# Designing a minibinder against a PH domain-containing protein

The surface the binder covers is largely helical and rich in leucine, isoleucine and phenylalanine, with polar and charged side chains among them. It belongs to a PH domain-containing protein from the tapeworm family Diphyllobothriidae. The binder is an 87-residue miniprotein that lays two helices against this surface. Every structure and outcome described here is computed rather than measured.

Target sequence: MEGLLYKWTNYINGWQLRYFSLRDGVLSYYNSEVEVGLGCKGAVKVAVCEVIVSPSDNCRLDILDPGTQRFYLRARTPLERQKWIIALGSCKAFLSSPDNFLTPEIRK

Starting binder: GDDDEDKAAKKAKLEAEKNTLITELQIAMQVATAQMERIVARIRELANSKKNKKAAKKAIKKAKKKFKELMDFYQEEIEFLEKLEIQ

Predicted structure:
Amino acid sequence: MEGLLYKWTNYINGWQLRYFSLRDGVLSYYNSEVEVGLGCKGAVKVAVCEVIVSPSDNCRLDILDPGTQRFYLRARTPLERQKWIIALGSCKAFLSSPDNFLTPEIRK
Amino acid sequence: GDDDEDKAAKKAKLEAEKNTLITELQIAMQVATAQMERIVARIRELANSKKNKKAAKKAIKKAKKKFKELMDFYQEEIEFLEKLEIQ
């Protein structure tokens, strides 16, 4: 899944439009679509992140990578936010790798 | 007027996208259910000794917990989309 989201940068520059790419359980972002393949500005492994949905703003979500960083994101529409929430939630280990439940003791 | 027709066409397209997304969530729930059944069956098949029995029960319990979390997530997203009004 790929598309544009606003990302909070800092109090001076505020919300900036960034190109996000979710591929193989990794969420990466770039200044623009043309920079894909030239090195991302940042990335997180979604399986270890928490997706935090705003109860008061239907366009807002956060992605928390515990102990490292938090992305403050804004979609252009509530429906677009839901598309991202569903894609991010579907990266959870249960759907991506059944082997997560197979220990060496069991595999033998 | 023409503006009203364009607005109605845009709304209808967004409603269709919403309904497609709900259908995709329902399919994802069916897929997750089938995967859960396969995971449990695989654990039981591999756990063929008394030595593995405790580890198998723990693995199945963990799988069932993760499955419930995912099904609750999909159900919550469906409920949100069903209440979402397209403007």

Each design is made from, and compared with, the best one so far, called the baseline. At first this is the starting binder. Target residues are always identified as such, and all others belong to the binder.

1. With glycine in place of Leu21 and glutamate in place of Lys62, does the binder hold the target more or less tightly than the baseline does? Leu21, on the first helix, rests against target Leu79, Lys83 and Ile86, while Lys62, on the second, grazes target Phe101. Prediction: far less tightly. The binder cannot be placed with confidence. Glycine removes a hydrophobic side chain and tends to loosen helices, making it the likelier culprit.

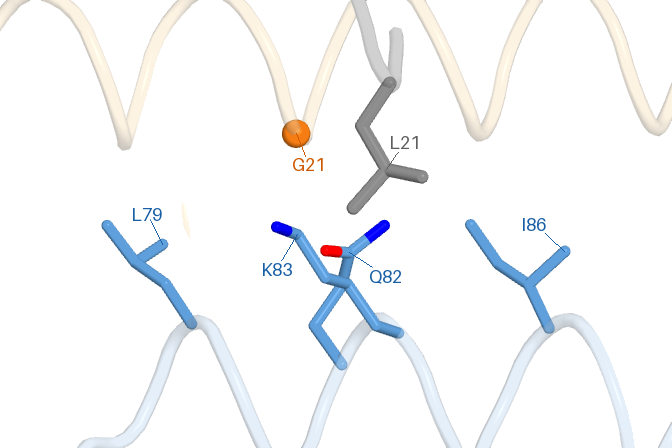
Glycine in place of Leu21, with the old side chain in gray, the new residue in orange, and target Leu79, Gln82, Lys83 and Ile86 in blue. Only one of the repeated predictions is pictured each time, with dashes for its possible hydrogen bonds; the text counts only contacts that most of the models share.

2. What would you anticipate from arginine in place of Glu17 and glycine in place of Ala63? Glu17 forms a salt bridge with target Lys83, and Ala63 lies against target Phe101. Prediction: a steep decline. No reliable binding position emerges. Arginine probably turns attraction into repulsion, and glycine may weaken the second helix.

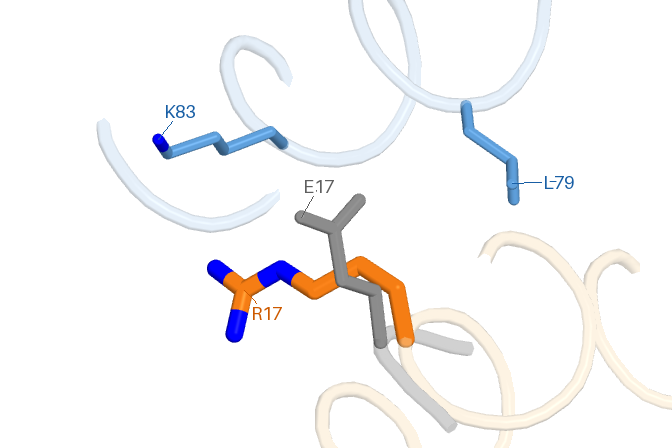
Arginine in place of Glu17, with target Leu79 and Lys83.

3. What happens to binding with leucine in place of both Phe67 and Phe73? On the second helix, Phe67 meets target Phe94, and Phe73 covers target Ile85, Ile86 and Gly89. Prediction: binding decreases sharply. The arrangement of the complex becomes uncertain. Leucine is still hydrophobic, so the size or flat shape of at least one ring seems to matter.

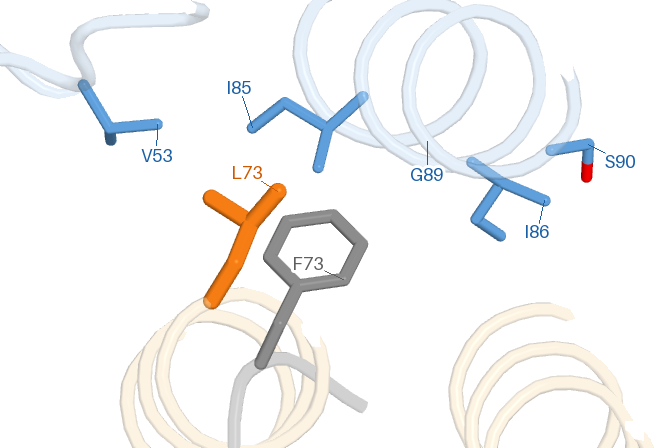
Leucine in place of Phe73, with target Val53, Ile85, Ile86 and Gly89.

4. Is binding better or worse with phenylalanine in place of Ile39 and isoleucine in place of Phe73? Ile39, on the first helix, nestles among target Phe94, Pro98 and Phe101, while Phe73 lies over target Ile85, Ile86 and Gly89. Prediction: much worse. No convincing fit is found, which suggests that these hydrophobic shapes are not interchangeable.

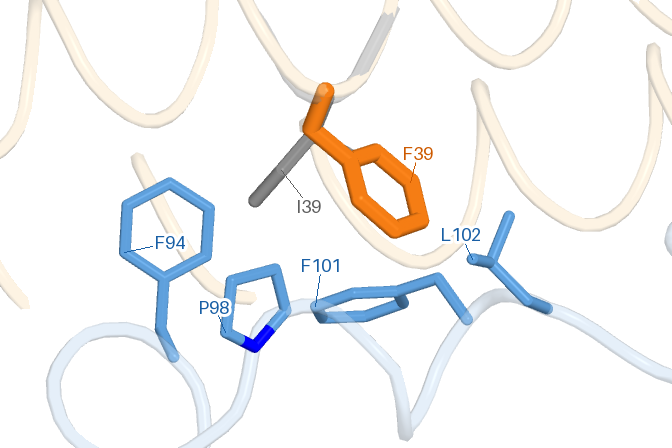
Phenylalanine in place of Ile39, overlaid on the baseline's pose, with target Phe94, Pro98, Phe101 and Leu102.

5. What would you expect from tyrosine in place of Met36 and serine in place of Leu81? Met36 touches target Phe94, and Leu81 touches target Gln82. Prediction: a large decline. The binder's placement is unresolved. A rigid ring may not fit where flexible methionine does, or serine may be too small to stand in for leucine.

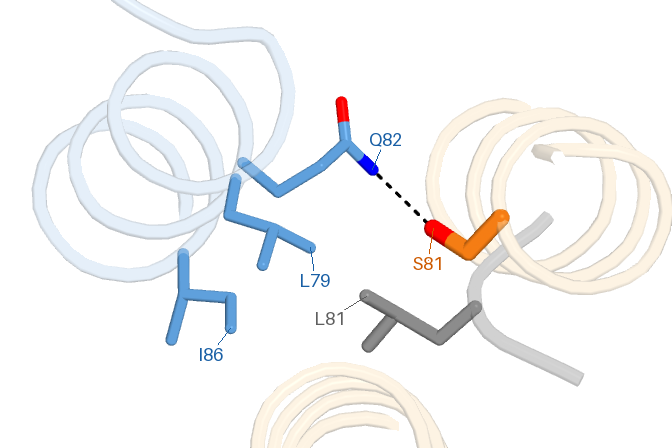
Serine in place of Leu81, with target Leu79, Gln82 and Ile86.

6. How does binding respond to methionine in place of Leu14 and arginine in place of Glu17? Leu14 only brushes target Leu79, whereas Glu17 pairs with target Lys83. Prediction: binding falls steeply. No dependable complex emerges. Both designs containing Arg17 fare badly, which points to the charge reversal, although neither tests it alone.

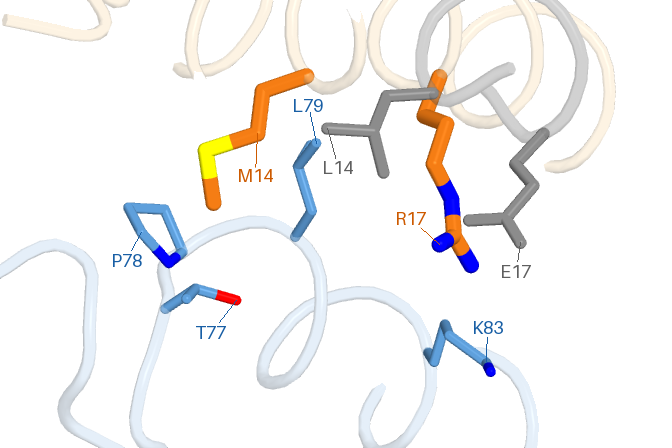
Arginine in place of Glu17 and methionine in place of Leu14, with target Pro78, Leu79 and Lys83.

7. Do glutamate in place of Ala32 and arginine in place of Ala59 help or hurt? Ala32 just reaches target Phe94 and Leu95, and Ala59 skims target Phe101 and Ile106. Prediction: binding is worse. The pose is uncertain, but long, charged side chains plausibly sit poorly beside these hydrophobic residues.

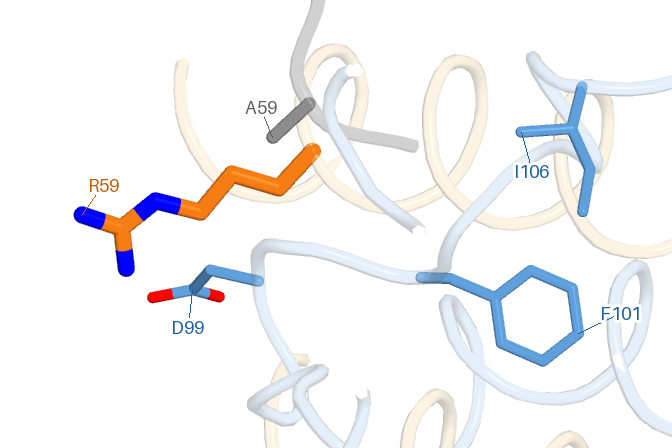
Arginine in place of Ala59, with target Asp99, Phe101 and Ile106.

8. What would you anticipate from serine in place of Ala59 and tyrosine in place of Leu84? Ala59 lightly contacts target Phe101 and Ile106, while Leu84, in the loop after the second helix, rests on target Pro78 and Leu79. Prediction: a large improvement, and this design becomes the baseline. Ser59 hydrogen-bonds to the backbone of target Phe101, and Tyr84 keeps the leucine's partners. The small hydroxyl may secure one end of the interface while the ring offers broader packing at the other, but their contributions cannot be separated.

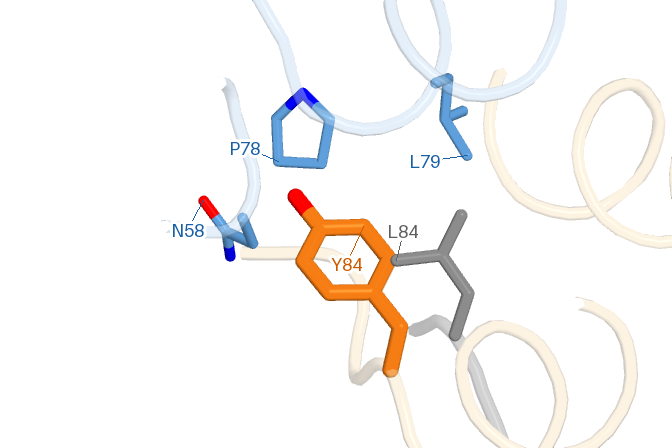
Tyrosine in place of Leu84, with target Asn58, Pro78 and Leu79.

9. What happens with threonine in place of Ile39 and phenylalanine in place of Leu81? Ile39 contacts target Phe94, Pro98 and Phe101, and Leu81 leans on target Gln82. Prediction: binding drops greatly. The binder finds no trustworthy position. Threonine may be too small and polar for the hydrophobic cluster, and phenylalanine may be a poor match for leucine's shape.

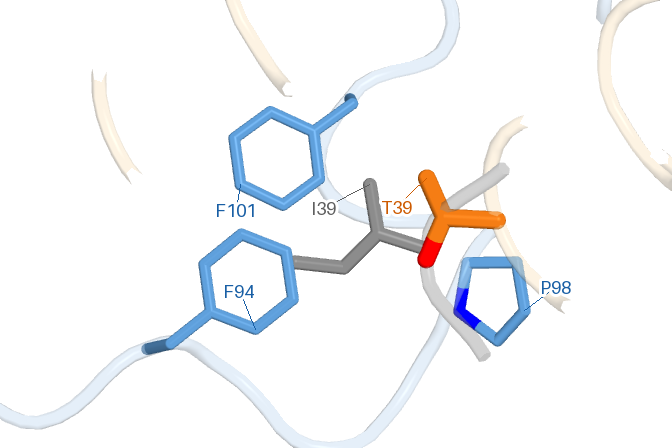
Threonine in place of Ile39, with target Phe94, Pro98 and Phe101.

10. Is binding better or worse with glutamate in place of both Arg38 and Ile39? Arg38 grazes target Pro98, while Ile39 sits among target Phe94, Pro98 and Phe101. Prediction: far worse. The binder shifts, and neither glutamate keeps a consistent contact. Gln35 also loses the hydrogen bond it makes in the baseline to the backbone of target Phe94. The cost of burying a charge at position 39 is a likely cause.

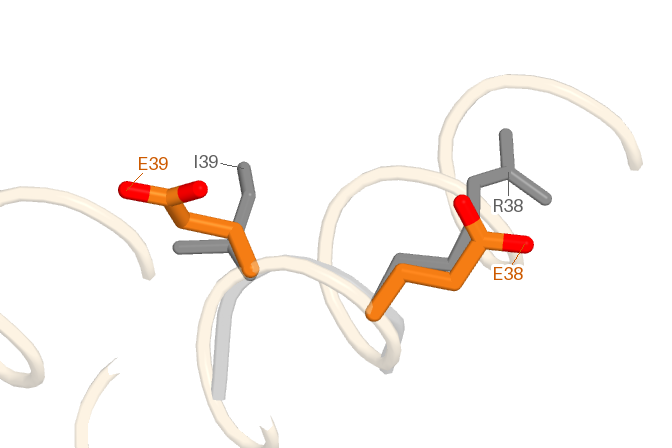
Glutamate in place of Arg38 and Ile39, with the old binder overlaid on the new pose and no target residue near enough to draw.

11. What would you expect from tryptophan in place of Ala32 and tyrosine in place of Gln35? Ala32 brushes target Phe94 and Leu95, while Gln35 lies against both and hydrogen-bonds to the backbone of the former. Prediction: a large decline. The binder moves, leaving Trp32 in faint contact with target Ser97 and Leu102, and Tyr35 without a regular partner. Met36 and Ile39 both leave target Phe94, suggesting that there is too little room for the new rings.

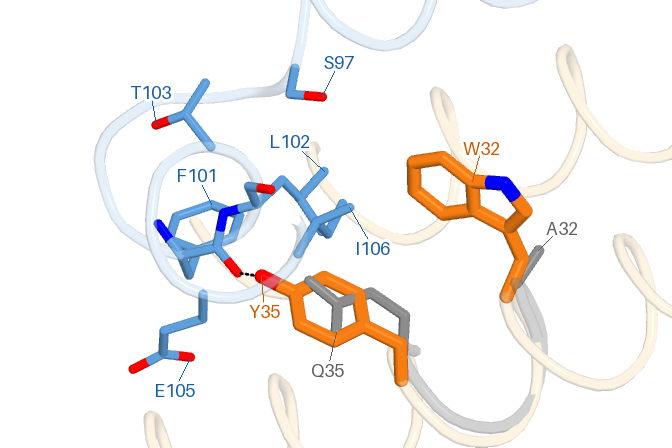
Tyrosine in place of Gln35 and tryptophan in place of Ala32, with the old binder overlaid on the new pose, beside target Ser97, Phe101 and Leu102.

12. How does binding respond to methionine in place of Ser59 and asparagine in place of Glu77? Ser59 bonds to the backbone of target Phe101. Glu77 hydrogen-bonds to target Gln82 and lies along target Val53 and Ile85. Prediction: binding decreases sharply. Met59 reaches target Leu102, Thr103 and Ile106 but lacks serine's hydrogen bond. Asn77 still bonds to target Gln82, though its packing moves to target Ile86, and Gln35 lets go of target Phe94. The new contacts apparently do not repay the losses.

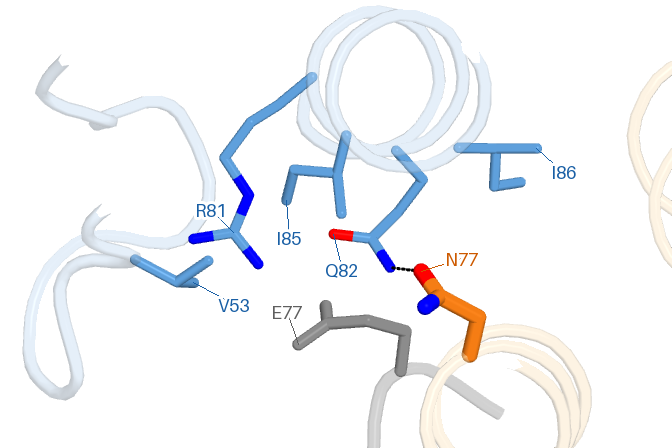
Asparagine in place of Glu77, with target Val53, Gln82, Ile85 and Ile86.

13. Do arginine in place of Gln35 and aspartate in place of Ala55 strengthen or weaken binding? Gln35 engages target Phe94 and Leu95, and Ala55, on the second helix, touches target Ile106. Prediction: binding is much weaker. Arg35 preserves the backbone bond to target Phe94, but Asp55 lands beside target Glu105, and Arg42 loses its salt bridge with target Asp99. Repulsion between the neighbouring acids is a plausible contributor.

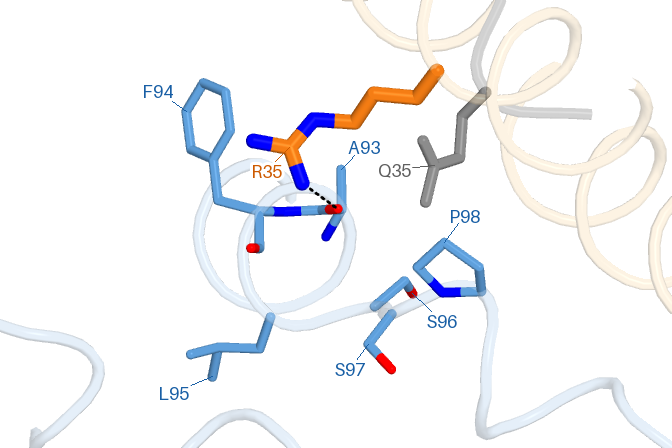
Arginine in place of Gln35, with target Phe94, Leu95 and Pro98.

14. What would you anticipate from phenylalanine in place of Ile39 and arginine in place of Leu46? Ile39 fits against target Phe94, Pro98 and Phe101, and Leu46, further along the first helix, meets target Leu102. Prediction: a steep decline. In a shifted complex, Phe39 contacts target Leu95, Ser97 and Pro98, while Arg46 has no lasting partner. The ring may be too bulky for isoleucine's site, and arginine probably replaces a hydrophobic contact poorly.

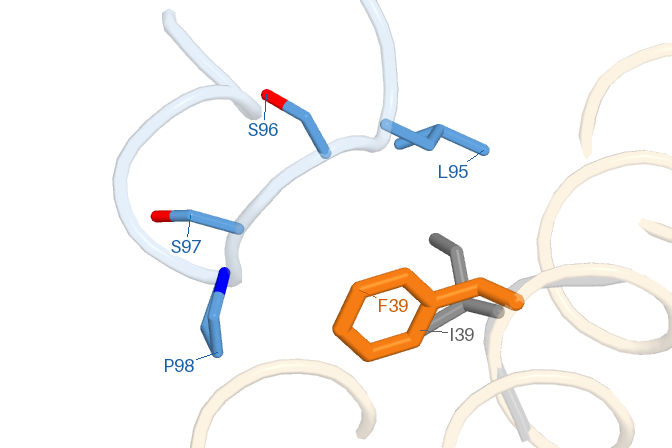
Phenylalanine in place of Ile39, with the old binder overlaid on the new pose, beside target Leu95, Ser96, Ser97 and Pro98.

15. What happens with lysine in place of Phe73 and tryptophan in place of Tyr74? In this baseline, Phe73 covers target Val51, Val53 and Ile85, while Tyr74 skims target Gly89, Ser90 and Leu95. Prediction: binding falls greatly. Trp74 settles on target Gly89 and Ser90, but Lys73 scarcely reaches target Val51, and Met36 loses target Phe94. Uncovering the hydrophobic patch beneath Phe73 probably outweighs anything tryptophan adds.

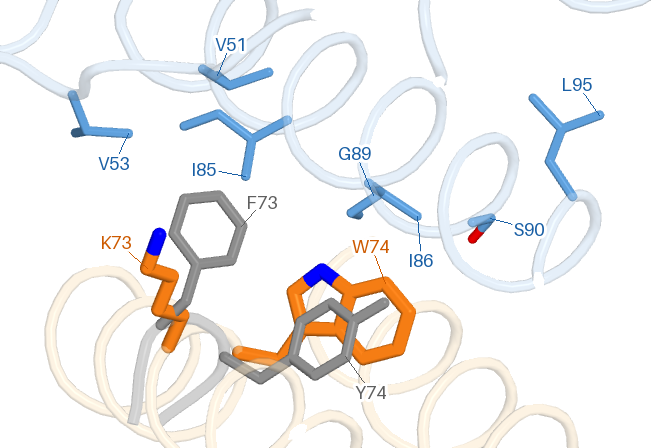
Tryptophan in place of Tyr74 and lysine in place of Phe73, with target Val51, Val53, Ile85, Gly89 and Ser90.

16. Is binding better or worse with phenylalanine in place of Leu25 and lysine in place of Val31? On the first helix, Leu25 rests on target Ile86, and Val31 grazes target Leu95. Prediction: better, and this design becomes the baseline. Phe25 spans target Ile85 and Ile86, while Lys31 stays peripheral. Nearby, Leu21 trades target Ile86 for target Gln82, and Leu14 leaves target Leu79. Wider hydrophobic coverage by the ring is the likelier explanation, though the lysine may contribute.

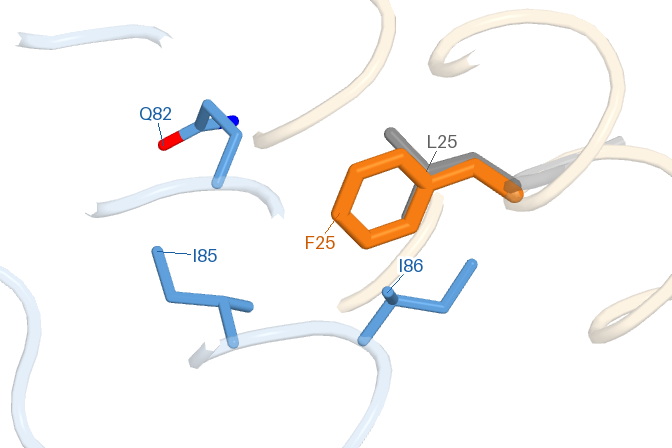
Phenylalanine in place of Leu25, with target Gln82, Ile85 and Ile86.

17. What would you expect from glutamine in place of Lys68 and aspartate in place of Leu70? On the second helix, Lys68 has no consistent target partner, while Leu70 presses against target Phe94 and Leu95. Prediction: a decline. Neither new residue holds on to the target, and Gln35 also loses target Phe94 and Leu95. Lys50 gains a backbone bond to target Arg107 and Lys62 meets target Phe101, but these seem not to offset exchanging a hydrophobic contact for a charge.

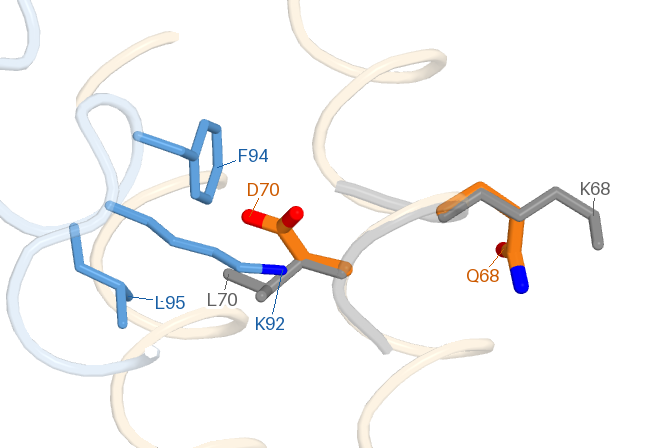
Aspartate in place of Leu70 and glutamine in place of Lys68, with target Lys92, Phe94 and Leu95.

The best overall is design 16, which is predicted to bind far better than the starting binder and has a confidently modelled interface. It carries phenylalanine in place of Leu25, lysine in place of Val31, serine in place of Ala59 and tyrosine in place of Leu84.

Final binder: GDDDEDKAAKKAKLEAEKNTLITEFQIAMQKATAQMERIVARIRELANSKKNKKAAKKSIKKAKKKFKELMDFYQEEIEFLEKYEIQ

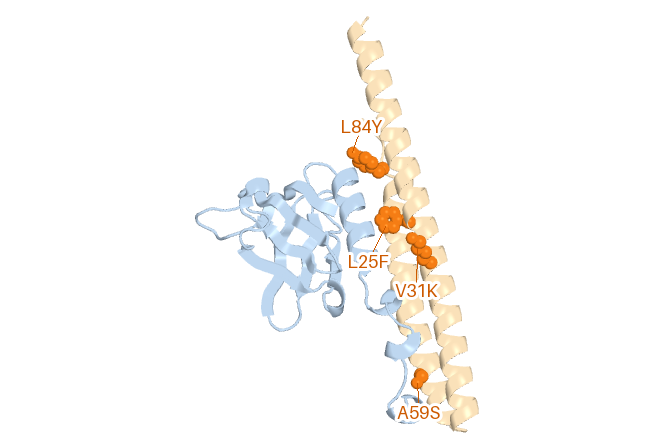
The final complex, with the target in pale blue, the binder in pale orange and the side chains that differ from the start as orange spheres.

What does this target want from a binder? Because the changes come in pairs, each preference is an inference, but the predictions favor closely fitted hydrophobic side chains over two regions. Around target Phe94, Leu95, Pro98 and Phe101, they favor isoleucine at position 39, supported by Met36, Phe67 and Leu70, with Leu46 extending the contact to target Leu102. Along the target helix from Pro78 to Ile86 and its neighbouring strand, they favor Leu21, Leu81 and aromatic rings at positions 25, 73 and 84.

The predictions also favor polar groups with specific partners: Glu17 with target Lys83, Arg42 with target Asp99, Glu77 with target Gln82, and Gln35 and the small Ser59 with the target backbone. They argue against like charges opposite target Lys83 or Glu105, glycine in the contacting helices, and bulky replacements at positions 32, 35 and 59. Charges at the hydrophobic positions 39, 46, 70 and 73 are disfavored too, and at 39 and 73 even other hydrophobic shapes appear only in designs predicted to bind far worse.